Engineer: The surface our minibinder covers on an OmpA family protein is an exposed strand flanked by hydrophobic helical patches and several charged side chains.

The target is: MRRHVLAALPVVAALIGPTPAAEVPDANLREAVLDLTLTVEPLQTETGDGPLTKITISSDVLFAFDRAALTPVAARHLAGIAERLRTATGTVRVDGYTDAKGTNAYNAALSRRRAESVKQELDRILGGTPAIVASGHGEADPVAPNTKGGKDDPAGRAKNRRVVIRFES

The starting binder is: MELLDALLRFTAEIEGEEREAVLLRTAEPEPTGDPNVLAHHFEDPEGEPYTLKIEPVEDGLLIESQISGVRRYFRAKEQ

Backbone model:
């Protein structure tokens, strides 16, 4: 079992939190750089192929670490997606995926519960129409490598932690 | 850079462990008294607010917290 649960708050608090730190002169800011990497990523991506639309959303936005309950931010975000689904034809598919950390069985169960949480929230907003099918796939079908050169690749793992919503309009 | 449609992911290695945090934009950036610096408003997924003063520079961002006043340089990371 992993002894450490990654928490968002300590990293952000160390960087921008309420505790004052000594000011660094502008000329020295590059020399005072913390071992901290910042990336900017799309909140969601969307692809289309004829009538088919695929929306991919980071699980790190939708859920807390290792949880399947939606975050408060996720509920607001899914309301926007629900408006897209009001004109969908046929069945909407919600598919959950994880990175390759953890066992296959654990990841399959987590991704299934996550997809079901998304379905339940969309059903609540939409009143049960269109029909939505939720499935979990665990660590299958990575969209990016989980490792590079035999080493863990956090950026690839982040891309793999996703929920995919597929529908036709 | 499209901070309007994006999340910010902070990653650090702390005591041999990778730690990550994500922030989501909640409002349009606002002017400050410095024409090169905008105040950006974010929240984490739990809804906790953060305000960052951000100055774009040639190869990255200078980011200052209103709470701490500390500025840090962040290099733009290539794919």
């Amino acid at each position: 079992m992993r002894r450490h649960v990654l928490a968002a708050l300590p990293v952000v608090a160390a960087l921008i939190g309420p505790t004052p730190a000594a000011e660094v002169p502008d000329a020295n800011l590059r020399e005072a750089v913390l071992d901290l990497t910042l990336t900017v990523e799309p909140l969601q991506t969307e692809t289309g192929d004829g009538p088919l639309t695929k929306i991919t959303i980071s699980s790190d936005v939708l859920f807390a670490f290792d949880r399947a309950a939606l975050t408060p931010v996720a509920a607001r975000h899914l309301a926007g997606i629900a408006e897209r689904l009001r004109t969908a034809t046929g069945t909407v598919r919600v598919d959950g995926y994880t990175d390759a950390k953890g066992t296959n069985a654990y990841n399959a169960a987590l991704s299934r519960r996550r997809a079901e949480s998304v379905k339940q929230e969309l059903d609540r907003i939409l009143g049960g129409t269109p029909a939505i099918v939720a499935s979990g796939h665990g660590e299958a079908d990575p969209v990016a490598p989980n490792t590079k050169g035999g080493k863990d690749d956090p950026a690839g793992r982040a891309k793999n932690r996703r929920v995919v919503i597929r529908f036709e309009s | 850079m499209e901070l309007l449609d994006a999340l910010l992911r902070f990653t650090a290695e702390i005591e041999g462990e990778e730690r990550e945090a994500v922030l989501l934009r909640t409002a349009e950036p606002e002017p400050t008294g410095d024409p090169n610096v905008l105040a950006h408003h974010f929240e984490d997924p739990e809804g906790e607010p953060y305000t960052l003063k951000i100055e774009p520079v040639e190869d990255g961002l200078l980011i200052e917290s209103q709470i701490s006043g500390v500025r840090r340089y962040f290099r733009a990371k290539e794919q």

How do they meet?

Analyst: The binder's first strand pairs with that target strand through backbone hydrogen bonds, while its other strands reach the flanks. Every structure here is a computed model, and every outcome is a prediction rather than a measurement. Each variant is compared with the reference, the best design so far.

Engineer: What does Ala6→Gln do in the binder's first strand?

Analyst: It is predicted to improve binding and becomes the reference. Alanine only grazes the target from Val40 to Leu43, whereas the longer glutamine rests against Val40, which may explain the gain. Binder Met1 also picks up target Glu41 and Pro42.

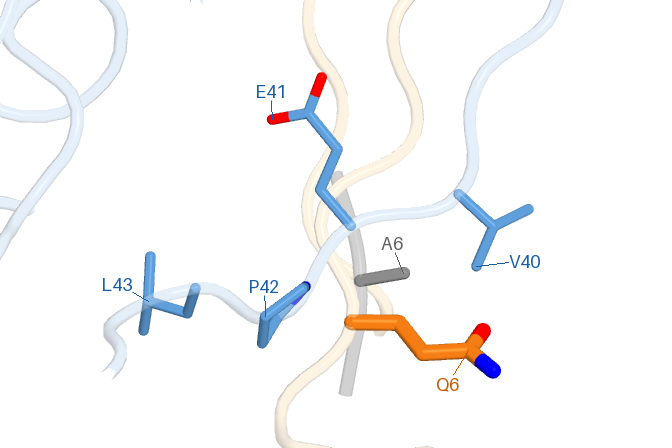
Ala6→Gln, with the old side chain gray, the new one orange, and target Val40 through Leu43 blue. Dashes in these pictures mark polar contacts in a single prediction; only those that persist from model to model count as bonds in the text.

Engineer: And Thr11→Val, along the same strand?

Analyst: Predicted binding is far weaker. Threonine makes a backbone hydrogen bond with target Thr37 and touches target Pro154, but the valine variant cannot be placed reliably. The two side chains have similar shapes, so the hydroxyl may matter.

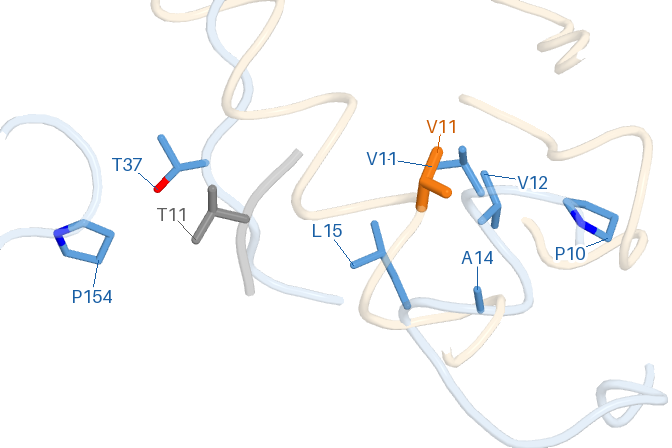
Thr11→Val laid onto the earlier pose, near target Val11, Thr37 and Pro154.

Engineer: What about Phe74→Ile in the sixth strand?

Analyst: It is predicted to be neutral, so phenylalanine stays. The ring contacts target Leu34 and Leu36, while isoleucine meets Leu36 and Leu38. This row of leucines apparently accepts either hydrophobic shape.

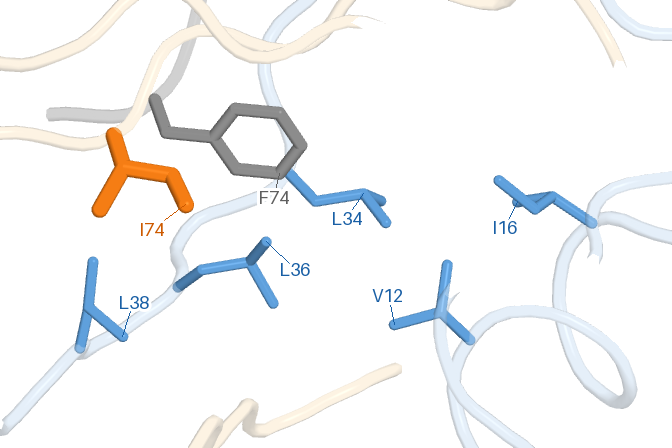
Phe74→Ile beside target Leu34, Leu36 and Leu38.

Engineer: How does Glu78→Leu fare, further along that strand?

Analyst: It is expected to help greatly and is carried forward. Glutamate has no lasting target contact, whereas leucine settles against target Leu38, plausibly shielding a greasy surface that a charge suits poorly. Binder Ala12 and Ile14 also gain hydrophobic contacts, though some others disappear.

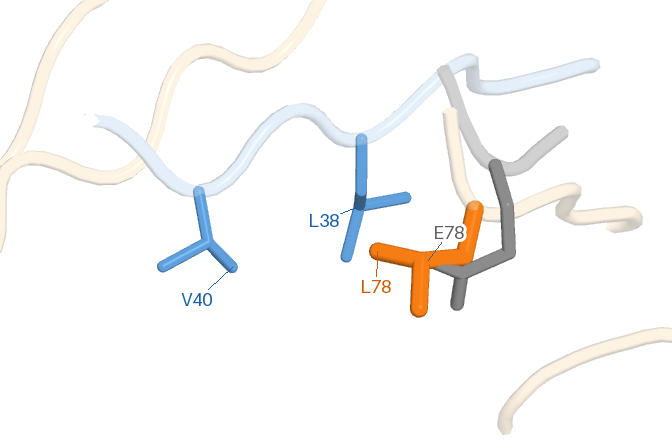
Glu78→Leu with target Leu38 and Val40.

Engineer: Suppose Leu24→Lys in the second strand comes with Glu46→Arg in a loop?

Analyst: The pair is predicted to be strongly deleterious. Leucine nestles among target Leu43, Val61 and Val73; lysine keeps only Val73 of these and adds His77. Binder position 46 merely skims the target either way. The pose shifts, and target Leu43 pairs with binder Leu7 instead of Asp5. A charge in a hydrophobic patch could be responsible, but neither substitution is isolated.

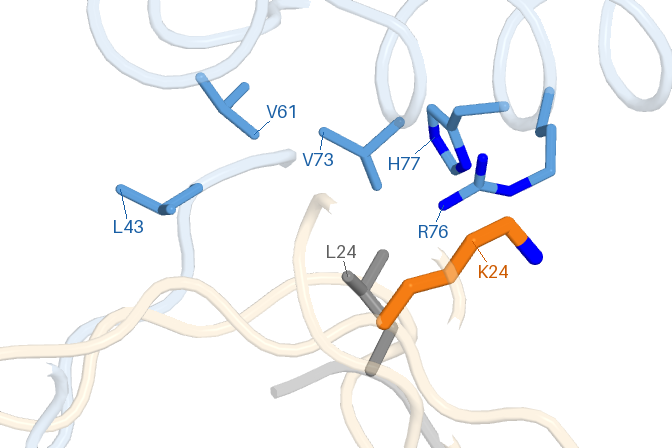
Leu24→Lys among target Leu43, Val61, Val73 and His77.

Engineer: What happens with Ser65→His in the fifth strand?

Analyst: It is predicted to impair binding severely. Both residues touch target Ile16, but only serine hydrogen-bonds to its backbone. The bulkier ring probably cannot reproduce that close geometry.

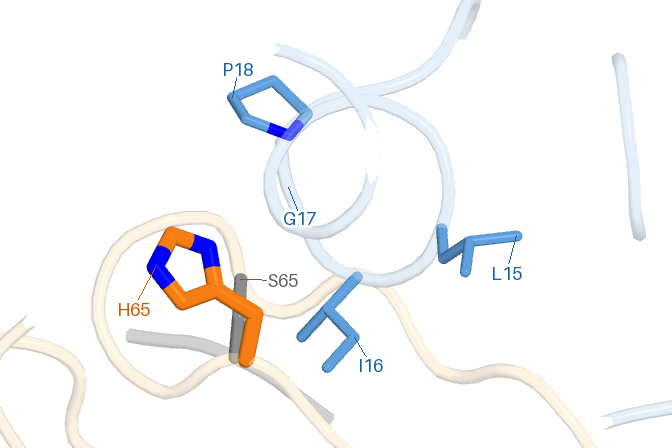
Ser65→His near target Leu15, Ile16, Gly17 and Pro18.

Engineer: And Thr11→Ile with Ile14→Phe, both in the first strand?

Analyst: Together they are expected to hurt badly. The binder adopts a different pose: its residue 11 loses the backbone bond to target Thr37, and its residue 14 leaves target Pro10, Val11 and Leu34 for Pro42. This echoes the valine result at position 11, although phenylalanine may share the blame.

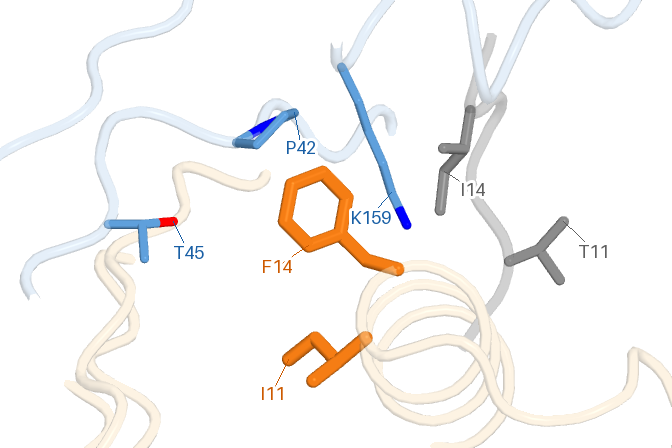
Thr11→Ile and Ile14→Phe, with the old binder laid onto the new pose, near target Pro42, Thr45 and Lys159.

Engineer: What does Leu8→Phe do in that strand?

Analyst: Predicted binding is essentially unchanged, and the reference stands. Leucine only brushes target Thr39 and Val40, while the larger ring lies against Leu38 and Val40. That extra contact brings no clear advantage here.

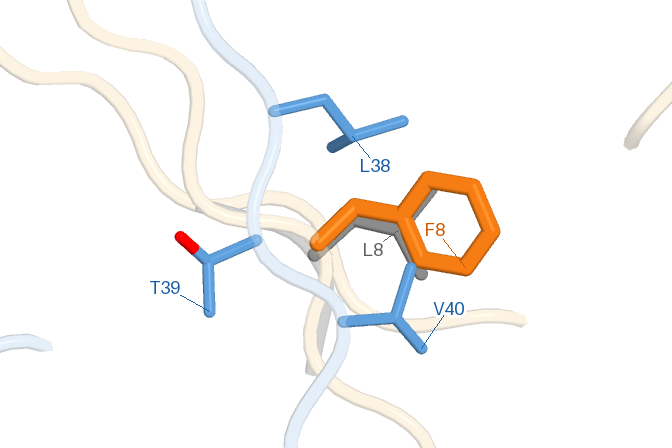
Leu8→Phe beside target Leu38, Thr39 and Val40.

Engineer: How about Leu7→Val next door, with Glu18→Thr in the second strand?

Analyst: This variant is predicted to be neutral and is not kept. Valine preserves the backbone bond to target Glu41 and the contacts with Glu41 and Val61, adding Leu43. Either residue at binder position 18 touches target Pro154. The substitutions could each be harmless, or could offset each other.

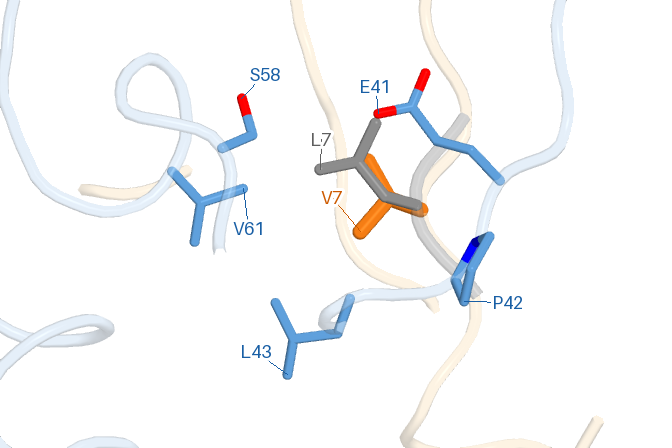
Leu7→Val with target Glu41, Leu43 and Val61.

Engineer: And the charge reversal Lys77→Glu, in the sixth strand?

Analyst: Predicted binding is weaker. The lysine's backbone bonds to target Leu36 and Leu38, but glutamate retains only the Leu38 bond. The side chain may therefore act indirectly, through how the strand sits.

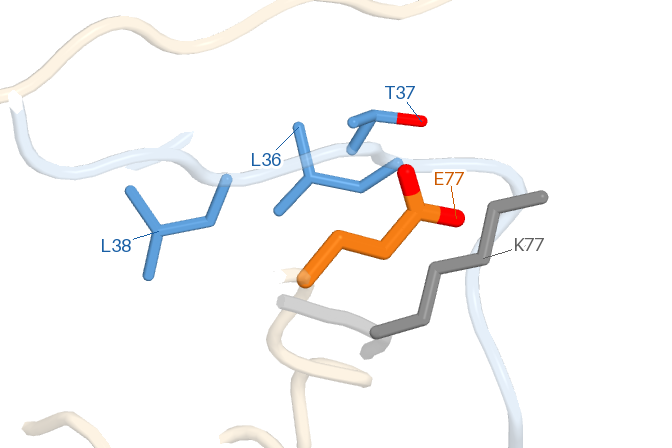
Lys77→Glu alongside target Leu36, Thr37 and Leu38.

Engineer: What of Thr11→His?

Analyst: It is expected to hurt. Histidine keeps the backbone bond with target Thr37 and adds contact with Pro154, while binder Pro45 loses its hydrogen bond to target Thr71. The local contacts don't explain the decline, but the variants at this position together suggest a preference for something small and polar.

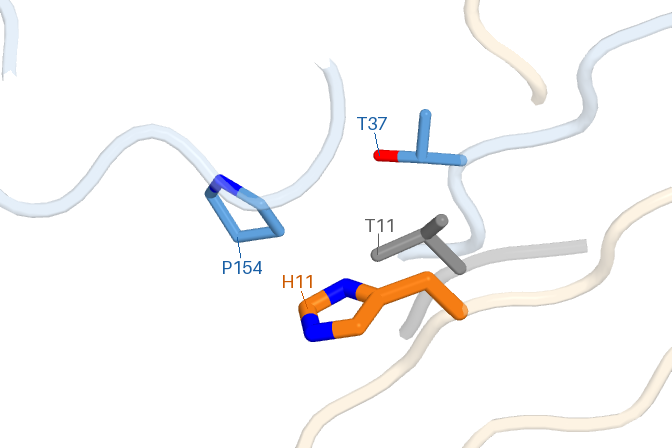
Thr11→His with target Thr37 and Pro154.

Engineer: How does Arg9→Lys fare in the first strand?

Analyst: It is predicted to be highly deleterious. Lysine retains the backbone bond to target Thr39 and the salt bridges with Glu41 and Asp60, even adding a hydrogen bond to Ser58. Binder Pro45 again loses its bond to target Thr71. Arginine's broad charged group may suit the acidic pair better, but the contacts leave so large a drop unexplained.

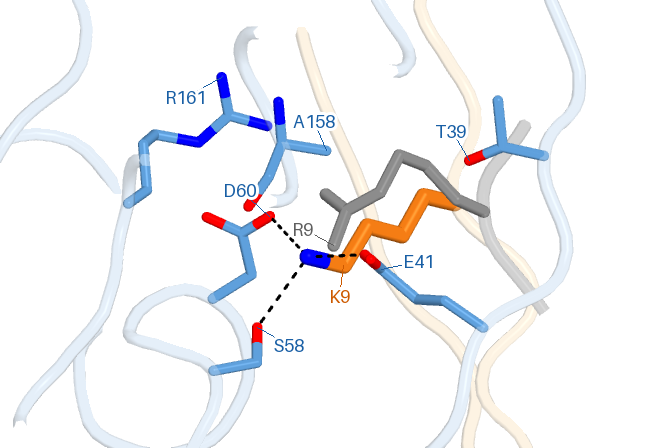
Arg9→Lys among target Thr39, Glu41, Ser58 and Asp60.

Engineer: What about Leu24→Tyr with Glu46→Val?

Analyst: Predicted binding is much weaker. Tyrosine keeps target Val61 and Val73 and hydrogen-bonds to the backbone of Asp60, but gives up Leu43. Valine loses the glutamate's faint loop contacts. The patch may fit leucine best, though both variants at binder position 24 also alter position 46.

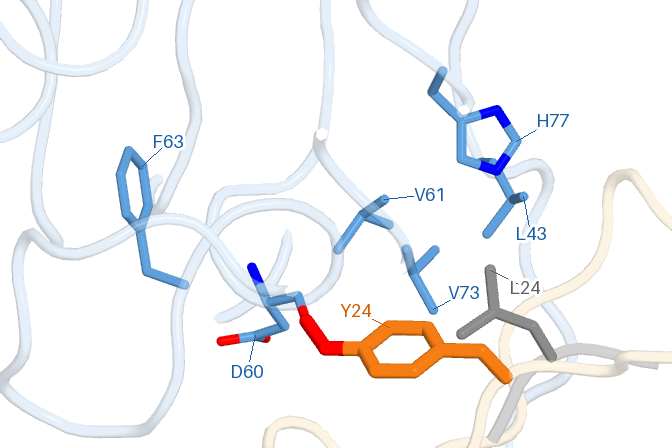
Leu24→Tyr near target Leu43, Asp60, Val61 and Val73.

Engineer: And Leu23→Met in the second strand, with Arg75→Val in the sixth?

Analyst: The combination is predicted to impair binding. Methionine reaches target Val12 and Ile16, where leucine has no persistent contact. Valine, however, loses the arginine's salt bridge with target Asp35 and its backbone bonds to Leu34 and Leu36. That lost pairing probably outweighs the new hydrophobic contact.

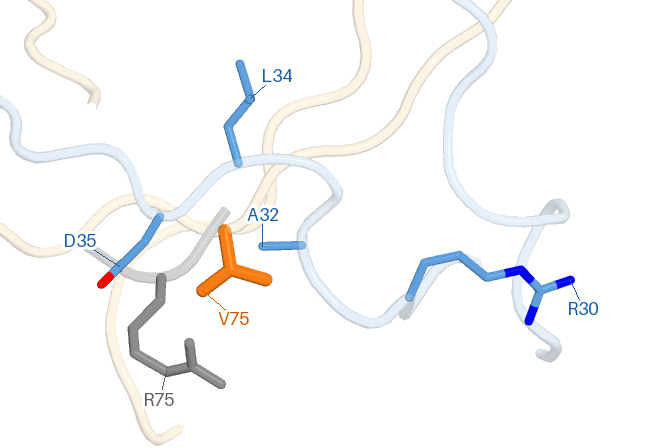
Arg75→Val beside target Ala32, Leu34 and Asp35.

Engineer: What happens when Leu7→Val comes with Leu8→Phe?

Analyst: Predicted binding is stronger, and both join the reference. Valine adds target Leu43 while keeping Glu41 and Val61, and phenylalanine turns a glancing contact into a snug one with target Leu38 and Val40. Each appears earlier in a neutral variant, so the gain may depend on fitting both neighbors against the target strand together.

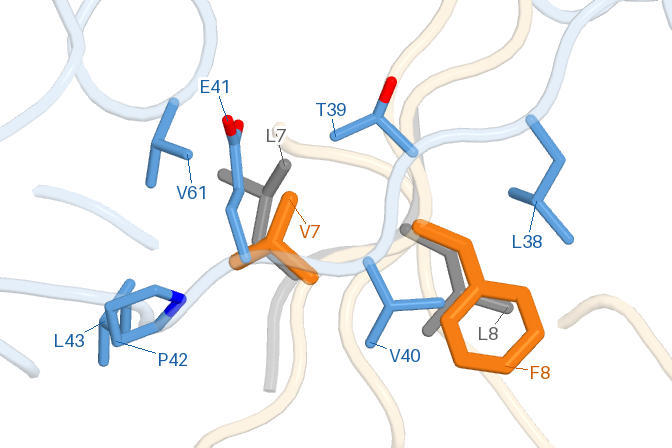
Leu7→Val and Leu8→Phe with target Leu38, Val40, Glu41, Leu43 and Val61.

Engineer: Which design is best overall?

Analyst: The one carrying Ala6→Gln, Leu7→Val, Leu8→Phe and Glu78→Leu. Its interface is modelled confidently, and its predicted binding is far stronger than the starting binder's.

Its sequence is: MELLDQVFRFTAEIEGEEREAVLLRTAEPEPTGDPNVLAHHFEDPEGEPYTLKIEPVEDGLLIESQISGVRRYFRAKLQ

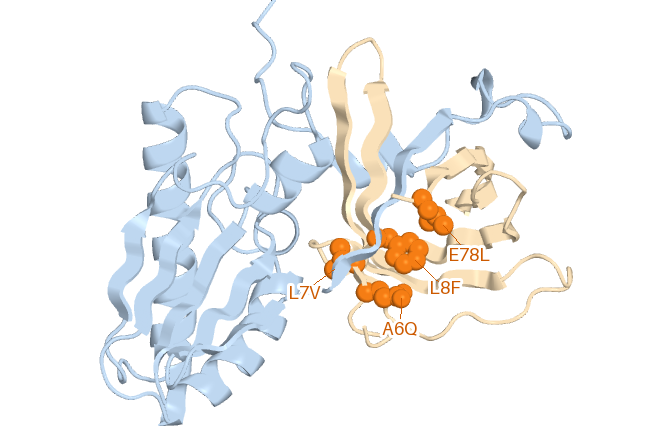
The whole final complex, with the target pale blue, the binder pale orange, and side chains that differ from the start as orange spheres.

Engineer: So what does this target want from a binder?

Analyst: The predictions favor backbone pairing along target Leu34 to Leu43, supplied mainly by the binder's first and sixth strands, with side chains covering the exposed leucines and valines. On the binder, that means leucine at 78, glutamine at 6, valine at 7 together with phenylalanine at 8, and a hydrophobic residue at 74.

They also favor keeping binder Arg9 at the acidic pair, small polar Thr11 and Ser65, and Lys77 rather than glutamate. Leu24 and Arg75 look worth keeping too, on the evidence of paired substitutions only. They disfavor changes that disturb the strand pairing, and even seemingly conservative swaps at binder positions 9 and 11.